Target: a ribbon-helix-helix domain-containing protein from Rhodospirillales, possibly a single domain of it: MTTKRSIRIGGRSTSVALEPEFWRVLDGMAASAGKTLAALVREQAANTPDNLASRLRVAALEGGRHGLHA

Starting nanobody (VHH), numbered sequentially along the chain: QVQLQESGGGLVQAGGSLRLSCAAAGRTSDIYVMGWFRQAPGKEREFVGTMFWSGGRTYYADSVKGRFIISRDNAKNTVYLQMNSLKPEDTAVYYCAAVIPGTDDSSDWQYWGQGTQVTVSS

Computed backbone of the complex, before any changes:
Amino acid sequence: MTTKRSIRIGGRSTSVALEPEFWRVLDGMAASAGKTLAALVREQAANTPDNLASRLRVAALEGGRHGLHA
Amino acid sequence: QVQLQESGGGLVQAGGSLRLSCAAAGRTSDIYVMGWFRQAPGKEREFVGTMFWSGGRTYYADSVKGRFIISRDNAKNTVYLQMNSLKPEDTAVYYCAAVIPGTDDSSDWQYWGQGTQVTVSS
């Protein structure tokens, strides 16, 4: 039950598949900071270019724990 | 391509209210999220609030939370910023902006209006 989104990283389109619940939290995190989702994803990719989906799930869990996604 | 046009700016006394409009034209069905930003003279552009096109979820900067309300008229492809309890610190040029997912998933907001001046006198 994942959905894919394409984000340009390093001049290439990267496809990331996450469960919709994670996308909703990540969208909220970006929106609450006045950022695009792409900006948020690129920040996370810079920290751990391998296994981006896992990094994003962790970021969403941390943001959800702090109530940032609502 | 999306074109954005703000309107509704003006001069208002502190404590007053003003409603800004952002009319969207073009490929409006592709819009993902709309945002309001503001820039005061000599300052960097500041996030004000956002609204997701589908579902209407809204988010606000702390400095305006509880005072500003974003809404949308789907029939007119128009997003509003209702500004209540205005303060002199709210004086700025207000911009609407939009993001469309697709071929250029940019780190920056893709489409911007020309801005509308809001001046709050004490």
């Amino acid at each position: 039950m994942t959905t894919k989104r394409s984000i340009r990283i390093g001049g290439r389109s990267t496809s990331v598949a996450l469960e919709p619940e994670f996308w909703r939290v990540l969208d909220g995190m970006a929106a609450s900071a006045g950022k695009t989702l792409a900006a948020l994803v690129r920040e996370q990719a810079a920290n751990t270019p391998d296994n981006l989906a896992s990094r994003l799930r962790v970021a969403a869990l941390e943001g959800g724990r702090h109530g940032l996604h609502a | 391509q999306v074109q954005l046009q703000e309107s509704g700016g003006g001069l208002v006394q502190a404590g007053g209210s003003l409603r800004l409009s952002c009319a969207a034209a073009g490929r409006t069905s592709d819009i993902y999220v709309m945002g309001w930003f503001r820039q005061a003279p000599g300052k960097e552009r500041e996030f004000v609030g956002t609204m997701f096109w589908s579902g209407g979820r809204t988010y606000y900067a702390d400095s305006v939370k509880g005072r500003f309300i974003i809404s949308r008229d789907n029939a007119k492809n128009t997003v509003y910023l209702q500004m209540n309890s205005l303060k002199p610190e709210d004086t700025a040029v207000y911009y609407c902006a939009a993001v469309i997912p697709g071929t250029d998933d940019s780190s920056d907001w893709q489409y911007w209006g020309q801005g509308t001046q809001v001046t709050v006198s004490s």

None of these binders was made or assayed; all structures and binding effects are computed predictions.

## Variant 1

Y32L, in CDR1, was predicted to diminish binding sharply. The binder's Tyr32 had hydrogen-bonded to target Arg5 and Asp27 and rested against Asp27. Leucine offers neither a ring nor a hydroxyl, which may be why no reliable complex emerged. The starting design remained the reference.

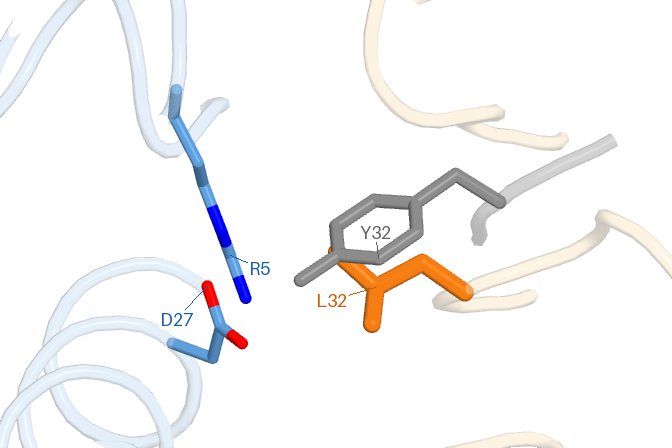
Y32L beside target Arg5 and Asp27, with the old side chain gray, the new one orange and target residues blue. Here and below, any dashes link polar atoms that lie close in one sampled model; the text goes by what most predictions agree on, which may be fewer bonds.

## Variant 2

With Y59D+S106D, predicted binding was far weaker, and both edits were dropped. Tyr59 in CDR2 had covered the target's helical Gly28, Ala31 and Ser32, while Ser106 in CDR3 had only grazed target Thr36, Ala38 and Arg42. The variant's placement was uncertain. Aspartate seems ill suited to that uncharged helix face, but the two edits could not be separated.

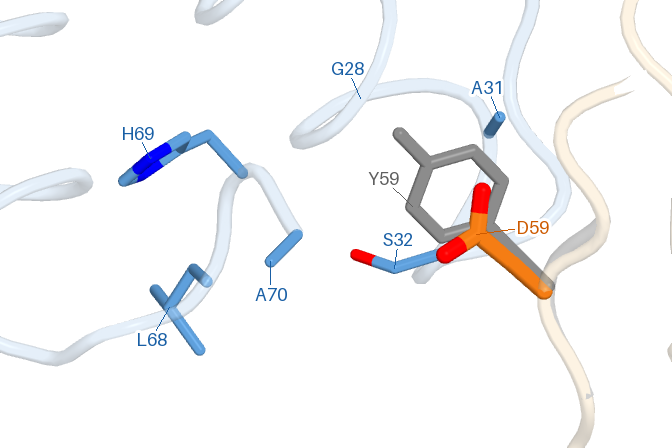
Y59D near target Gly28, Ala31, Ser32, Leu68, His69 and Ala70, with the variant laid onto the earlier pose.

## Variant 3

F52Y+S107P was much less likely to bind, by the model, and was discarded. Phe52 in CDR2 had lain against target Asp27 and Ala31; Ser107 in CDR3 had touched target Ala39 and hydrogen-bonded to Arg42. No dependable binding mode remained. Either tyrosine's added hydroxyl or proline's rigidity and inability to donate a hydrogen bond could have been responsible.

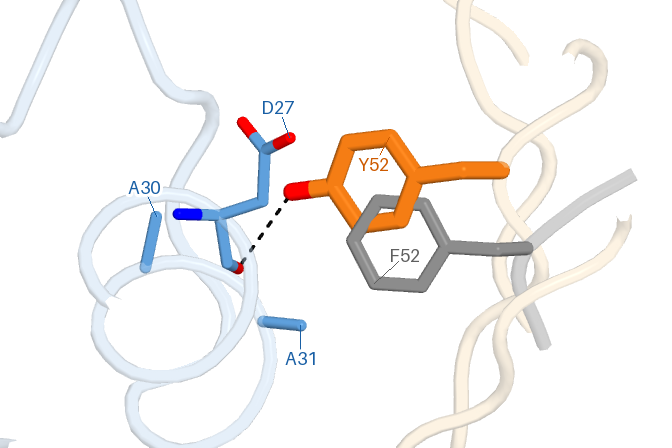
F52Y beside target Asp27, Ala30 and Ala31.

## Variant 4

Y32F was predicted to be highly damaging and was not kept. Phenylalanine preserved the ring that had rested on target Asp27, yet the model could not place the binder with confidence. This pointed to the missing hydroxyl, and its hydrogen bonds to target Arg5 and Asp27, as the important loss.

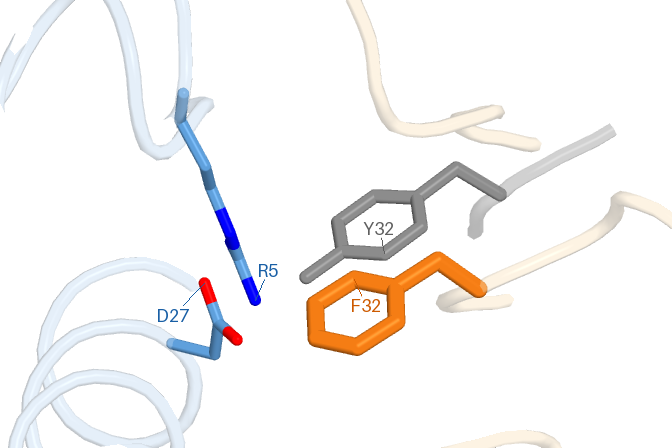
Y32F beside target Arg5 and Asp27.

## Variant 5

The CDR2 pair R57K+Y59L was predicted to bind far worse, leaving the reference unchanged. The binder's Arg57 had hydrogen-bonded to the backbone of target Arg24, despite their like charges. Lysine kept that charge, and leucine removed the flat ring over target Gly28, Ala31 and Ser32. With no credible complex, neither edit could be singled out.

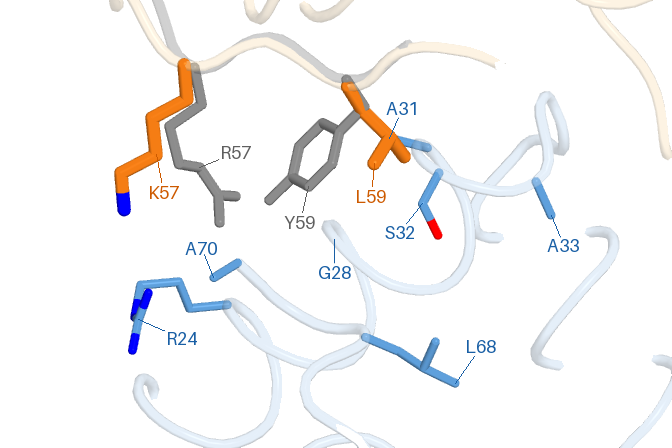
R57K+Y59L near target Arg24, Gly28, Ala31, Ser32, Ala33, Leu68 and Ala70, with the variant laid onto the earlier pose.

## Variant 6

T103Q, in CDR3, was predicted to be tolerated, with binding about unchanged. Thr103 had made no consistent contact, and glutamine merely brushed target Arg8. The backbone hydrogen bond from binder Asp105 to target Arg42 disappeared without evident net cost. The edit was not carried forward.

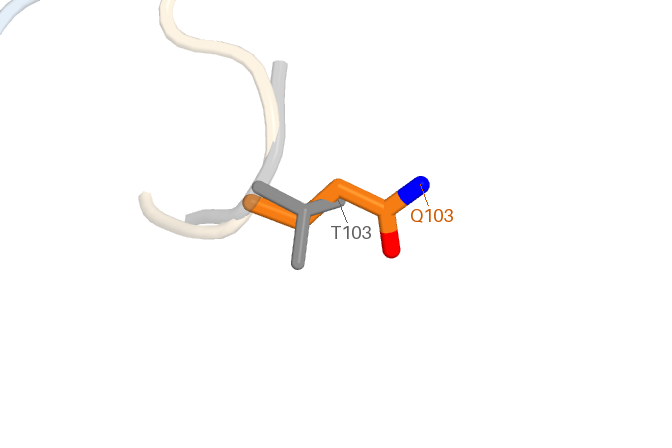
T103Q, with no target residue close enough to be drawn.

## Variant 7

F52L was predicted to boost binding and became the reference. Leucine sat against target Asp27 and Ala31, just as phenylalanine had. Nearby, binder Tyr32 gained contact with target Leu37 and gave up its hydrogen bond to Arg5. The smaller nonpolar side chain may have let the binder settle more comfortably against the helix.

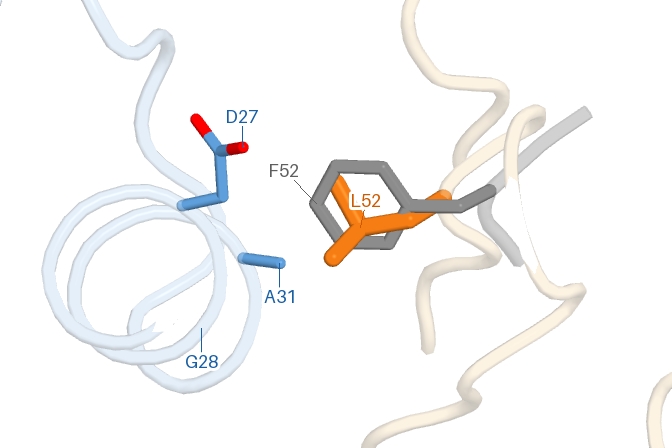
F52L beside target Asp27, Gly28 and Ala31.

## Variant 8

Y32G made predicted binding much weaker and was rejected. Tyr32 had hydrogen-bonded to target Asp27 and nestled against Asp27 and Leu37, whereas glycine kept no lasting contact. Binder Arg57 also lost its bond to the backbone of target Arg24, suggesting that the tyrosine steadied more than its immediate surroundings.

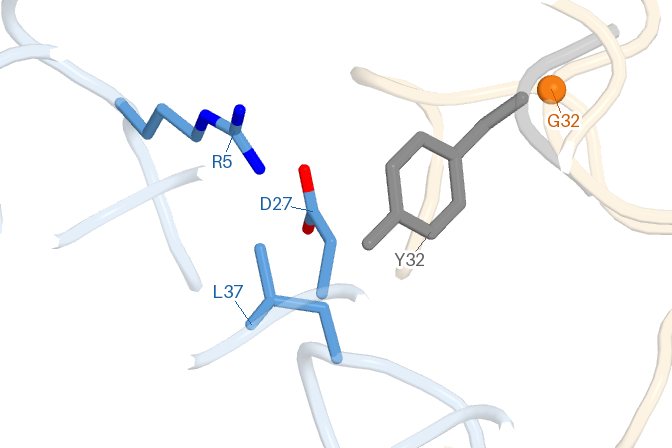
Y32G beside target Arg5, Asp27 and Leu37.

## Variant 9

D105W+S107T, in CDR3, was more likely to bind, by the model, and both edits entered the reference. In the previous reference, Asp105 had formed a salt bridge with target Arg8. Tryptophan instead lay against target Arg5, Ile7 and Leu37, and its backbone hydrogen-bonded to that of Ser6 in the target's strand.

Thr107 only skimmed target Thr36 and Ala38, losing serine's contact with Ala39 and bond to Arg42. Binder Ser106 gained packing and a hydrogen bond at target Arg8, while binder Trp109 lost contact with target Lys35. Burying the large indole was a plausible source of the gain, though this variant did not isolate it.

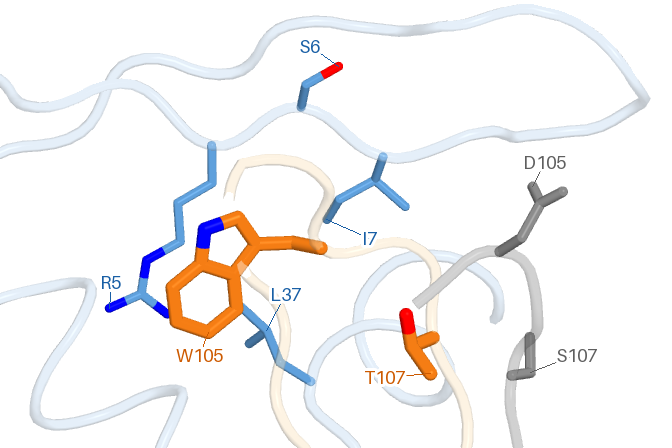
D105W+S107T near target Arg5, Ser6, Ile7 and Leu37, with the old binder laid onto the new pose.

## Variant 10

L52N was predicted to bind much worse, so leucine stayed. Asparagine made only glancing contact with target Asp27, Gly28 and Ala31, and binder Arg57 lost its bond to the backbone of target Arg24. Although similar to leucine in size, the polar amide probably made a poor partner for the methyl group of target Ala31.

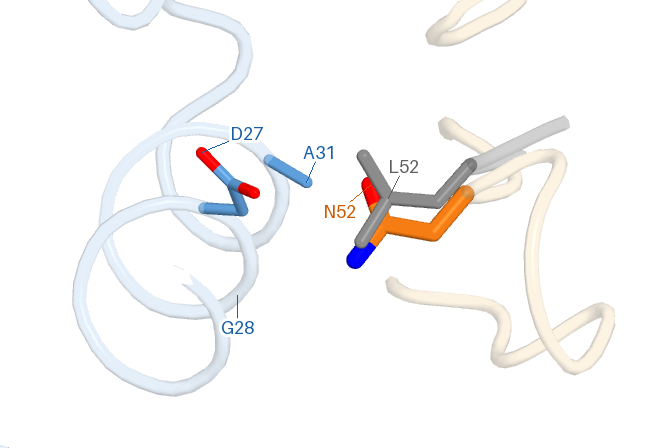
L52N beside target Asp27, Gly28 and Ala31.

## Variant 11

Y32E+Y59W was predicted to diminish binding greatly and was set aside. Glutamate replaced a hydrogen-bond donor to target Asp27 with a potentially repulsive negative charge. Tryptophan enlarged the ring that had covered target Gly28, Ala31 and Ser32. No trustworthy complex resulted, and tryptophan's own effect remained unknown.

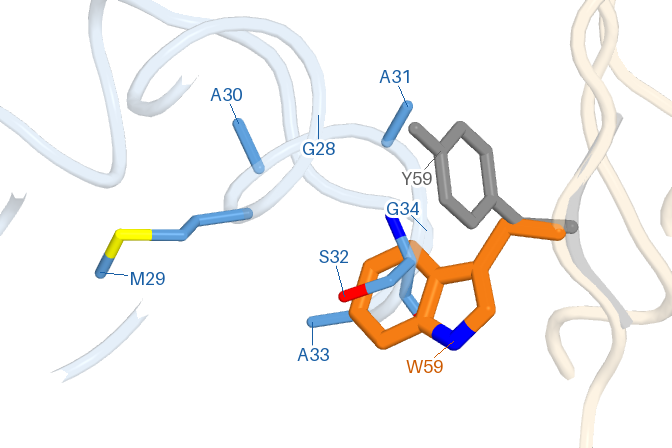
Y59W near target Gly28, Met29, Ala30, Ala31, Ser32, Ala33 and Gly34, with the variant laid onto the earlier pose.

## Variant 12

The reversion L52F was predicted to be severely damaging and was not adopted. Phenylalanine still met target Asp27 and Ala31, and binder Tyr32 regained its bond to target Arg5. However, binder Thr50 lost its packing against target Ala31, and binder Arg57 came close to the like charge of target Arg24. The larger ring may have shifted its CDR2 neighbors unfavorably.

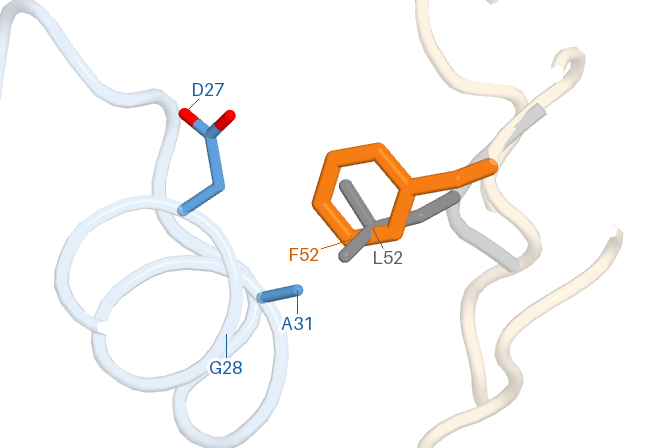
L52F beside target Asp27, Gly28 and Ala31.

## Variant 13

Y59L alone was far less likely to bind, by the model, and Tyr59 was retained. Without the tyrosine over target Gly28, Ala31 and Ser32, no convincing complex formed. Such small residues leave a shallow helix surface, which a flat ring probably covers better than a branched side chain.

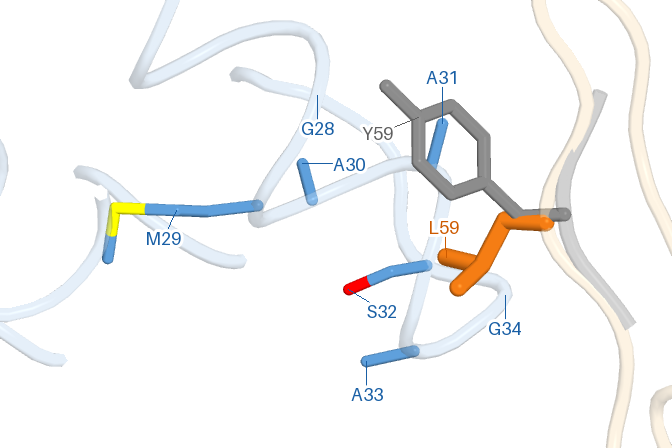
Y59L near target Gly28, Met29, Ala30, Ala31, Ser32, Ala33 and Gly34, with the variant laid onto the earlier pose.

## Variant 14

D108Q, in CDR3, was predicted to be advantageous and became the reference. Both side chains only grazed target Thr36, so direct contact did not explain the gain. Elsewhere, binder Asp104 gained hydrogen bonds to target Ser6 and Ser13 and packed against Arg8, while binder Ser106 lost its contacts with target Arg8 and its backbone bond to Arg42. Removing the charge may have let the loop rearrange along the strand.

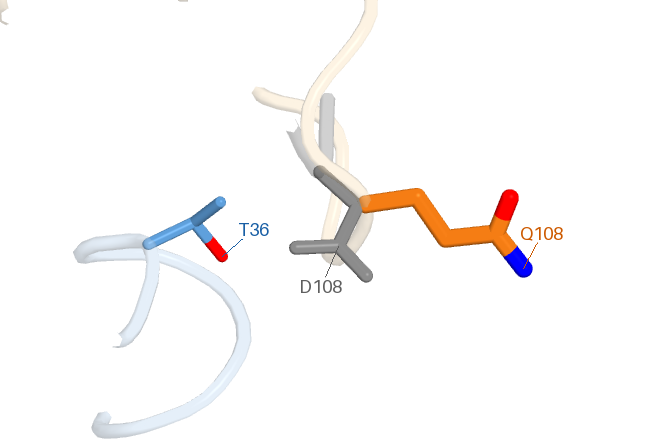
D108Q beside target Thr36.

## Variant 15

With Y32F on this reference, predicted binding was far weaker, and the tyrosine stayed. Tyr32 had hydrogen-bonded to target Asp27 and contacted Asp27 and Leu37; with phenylalanine, the binder's position was unresolved. Since the reference lacked the bond to target Arg5, the hydroxyl's bond to Asp27 appeared to be the one that mattered.

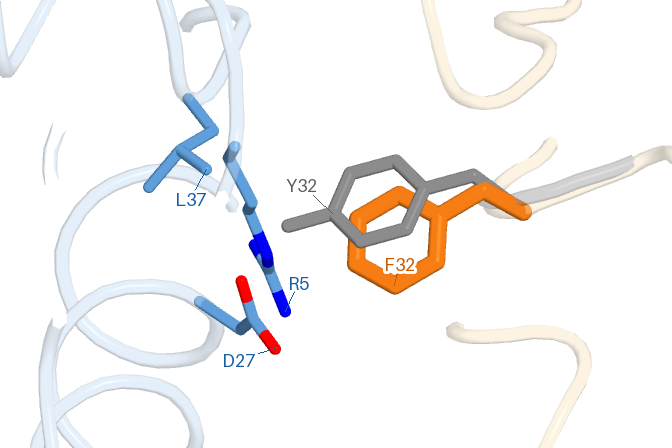
Y32F near target Arg5, Asp27 and Leu37, with the variant laid onto the earlier pose.

## Variant 16

The reversion W105D was predicted to bind far worse and was dropped. Trp105 had packed against target Arg5, Ile7 and Leu37, with backbone hydrogen bonds to the backbone of Ser6 and Arg8. Aspartate only brushed target Arg8, Gly10 and Gly11. Binder Asp104 lost its hold on target Ser6, Arg8 and Ser13, though binder Val99 gained contact with target Thr36. This single edit supported tryptophan as the likely anchor of CDR3 on the strand.

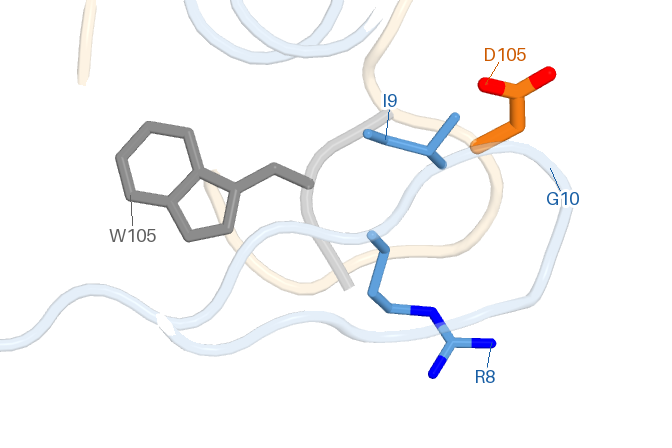
W105D near target Arg8, Ile9 and Gly10, with the old binder laid onto the new pose.

## Variant 17

W109T, in CDR3, was predicted to diminish binding drastically and was not kept. Trp109 had stretched along the target's Gly34, Lys35 and Thr36 loop and hydrogen-bonded to the Gly34 backbone. Threonine made no persistent contact, and the binder adopted a different pose. The short side chain presumably could not replace the indole's reach or surface.

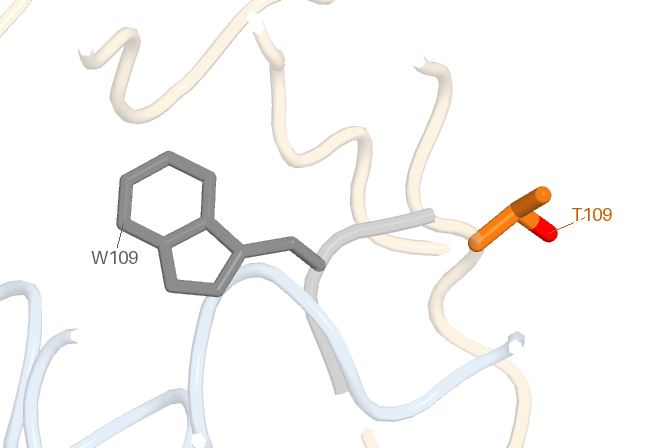
W109T with the old binder laid onto the new pose and no target residue close enough to be drawn.

## Final design

The best design was variant 14, carrying F52L+D105W+S107T+D108Q. It was predicted to bind far better than the start, with a confidently modelled interface.

Final sequence: QVQLQESGGGLVQAGGSLRLSCAAAGRTSDIYVMGWFRQAPGKEREFVGTMLWSGGRTYYADSVKGRFIISRDNAKNTVYLQMNSLKPEDTAVYYCAAVIPGTDWSTQWQYWGQGTQVTVSS

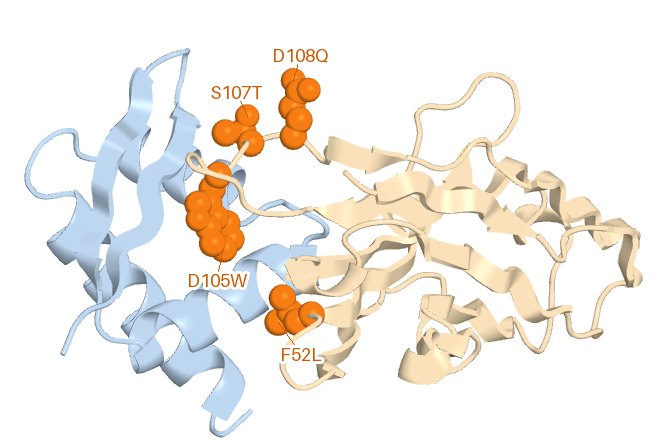
The whole final complex, with the target pale blue, the binder pale orange and side chains that differ from the start as orange spheres.

## What this target wants

Along the target's helix, the predictions favored binder Tyr32 with its hydroxyl on target Asp27, a compact nonpolar Leu52 against Asp27 and Ala31, and Tyr59 lying over Gly28, Ala31 and Ser32. Binder Thr50 bonded to the backbone of target Ala31, and framework Phe47 covered target Ser32, Ala33 and Gly34, though neither binder position was varied.

In CDR3, they favored large aromatic side chains: Trp105 against target Arg5, Ile7 and Leu37, with its backbone paired to the strand, and Trp109 along the Gly34 to Thr36 loop. Neutral glutamine was preferred to aspartate at binder position 108. In the final model, binder Asp104 bonded to target Ser6 and Ser13 and formed a salt bridge with Arg8. The backbones of binder Ser106 and Thr107 bonded to target Thr36, and Thr107 also met Ala38, Ala39 and Arg42, although S107T was never tried alone.

The predictions argued against losing the hydroxyl at binder position 32, placing phenylalanine or asparagine at 52, trading the ring at 59 for leucine, or swapping either CDR3 tryptophan for a small polar residue.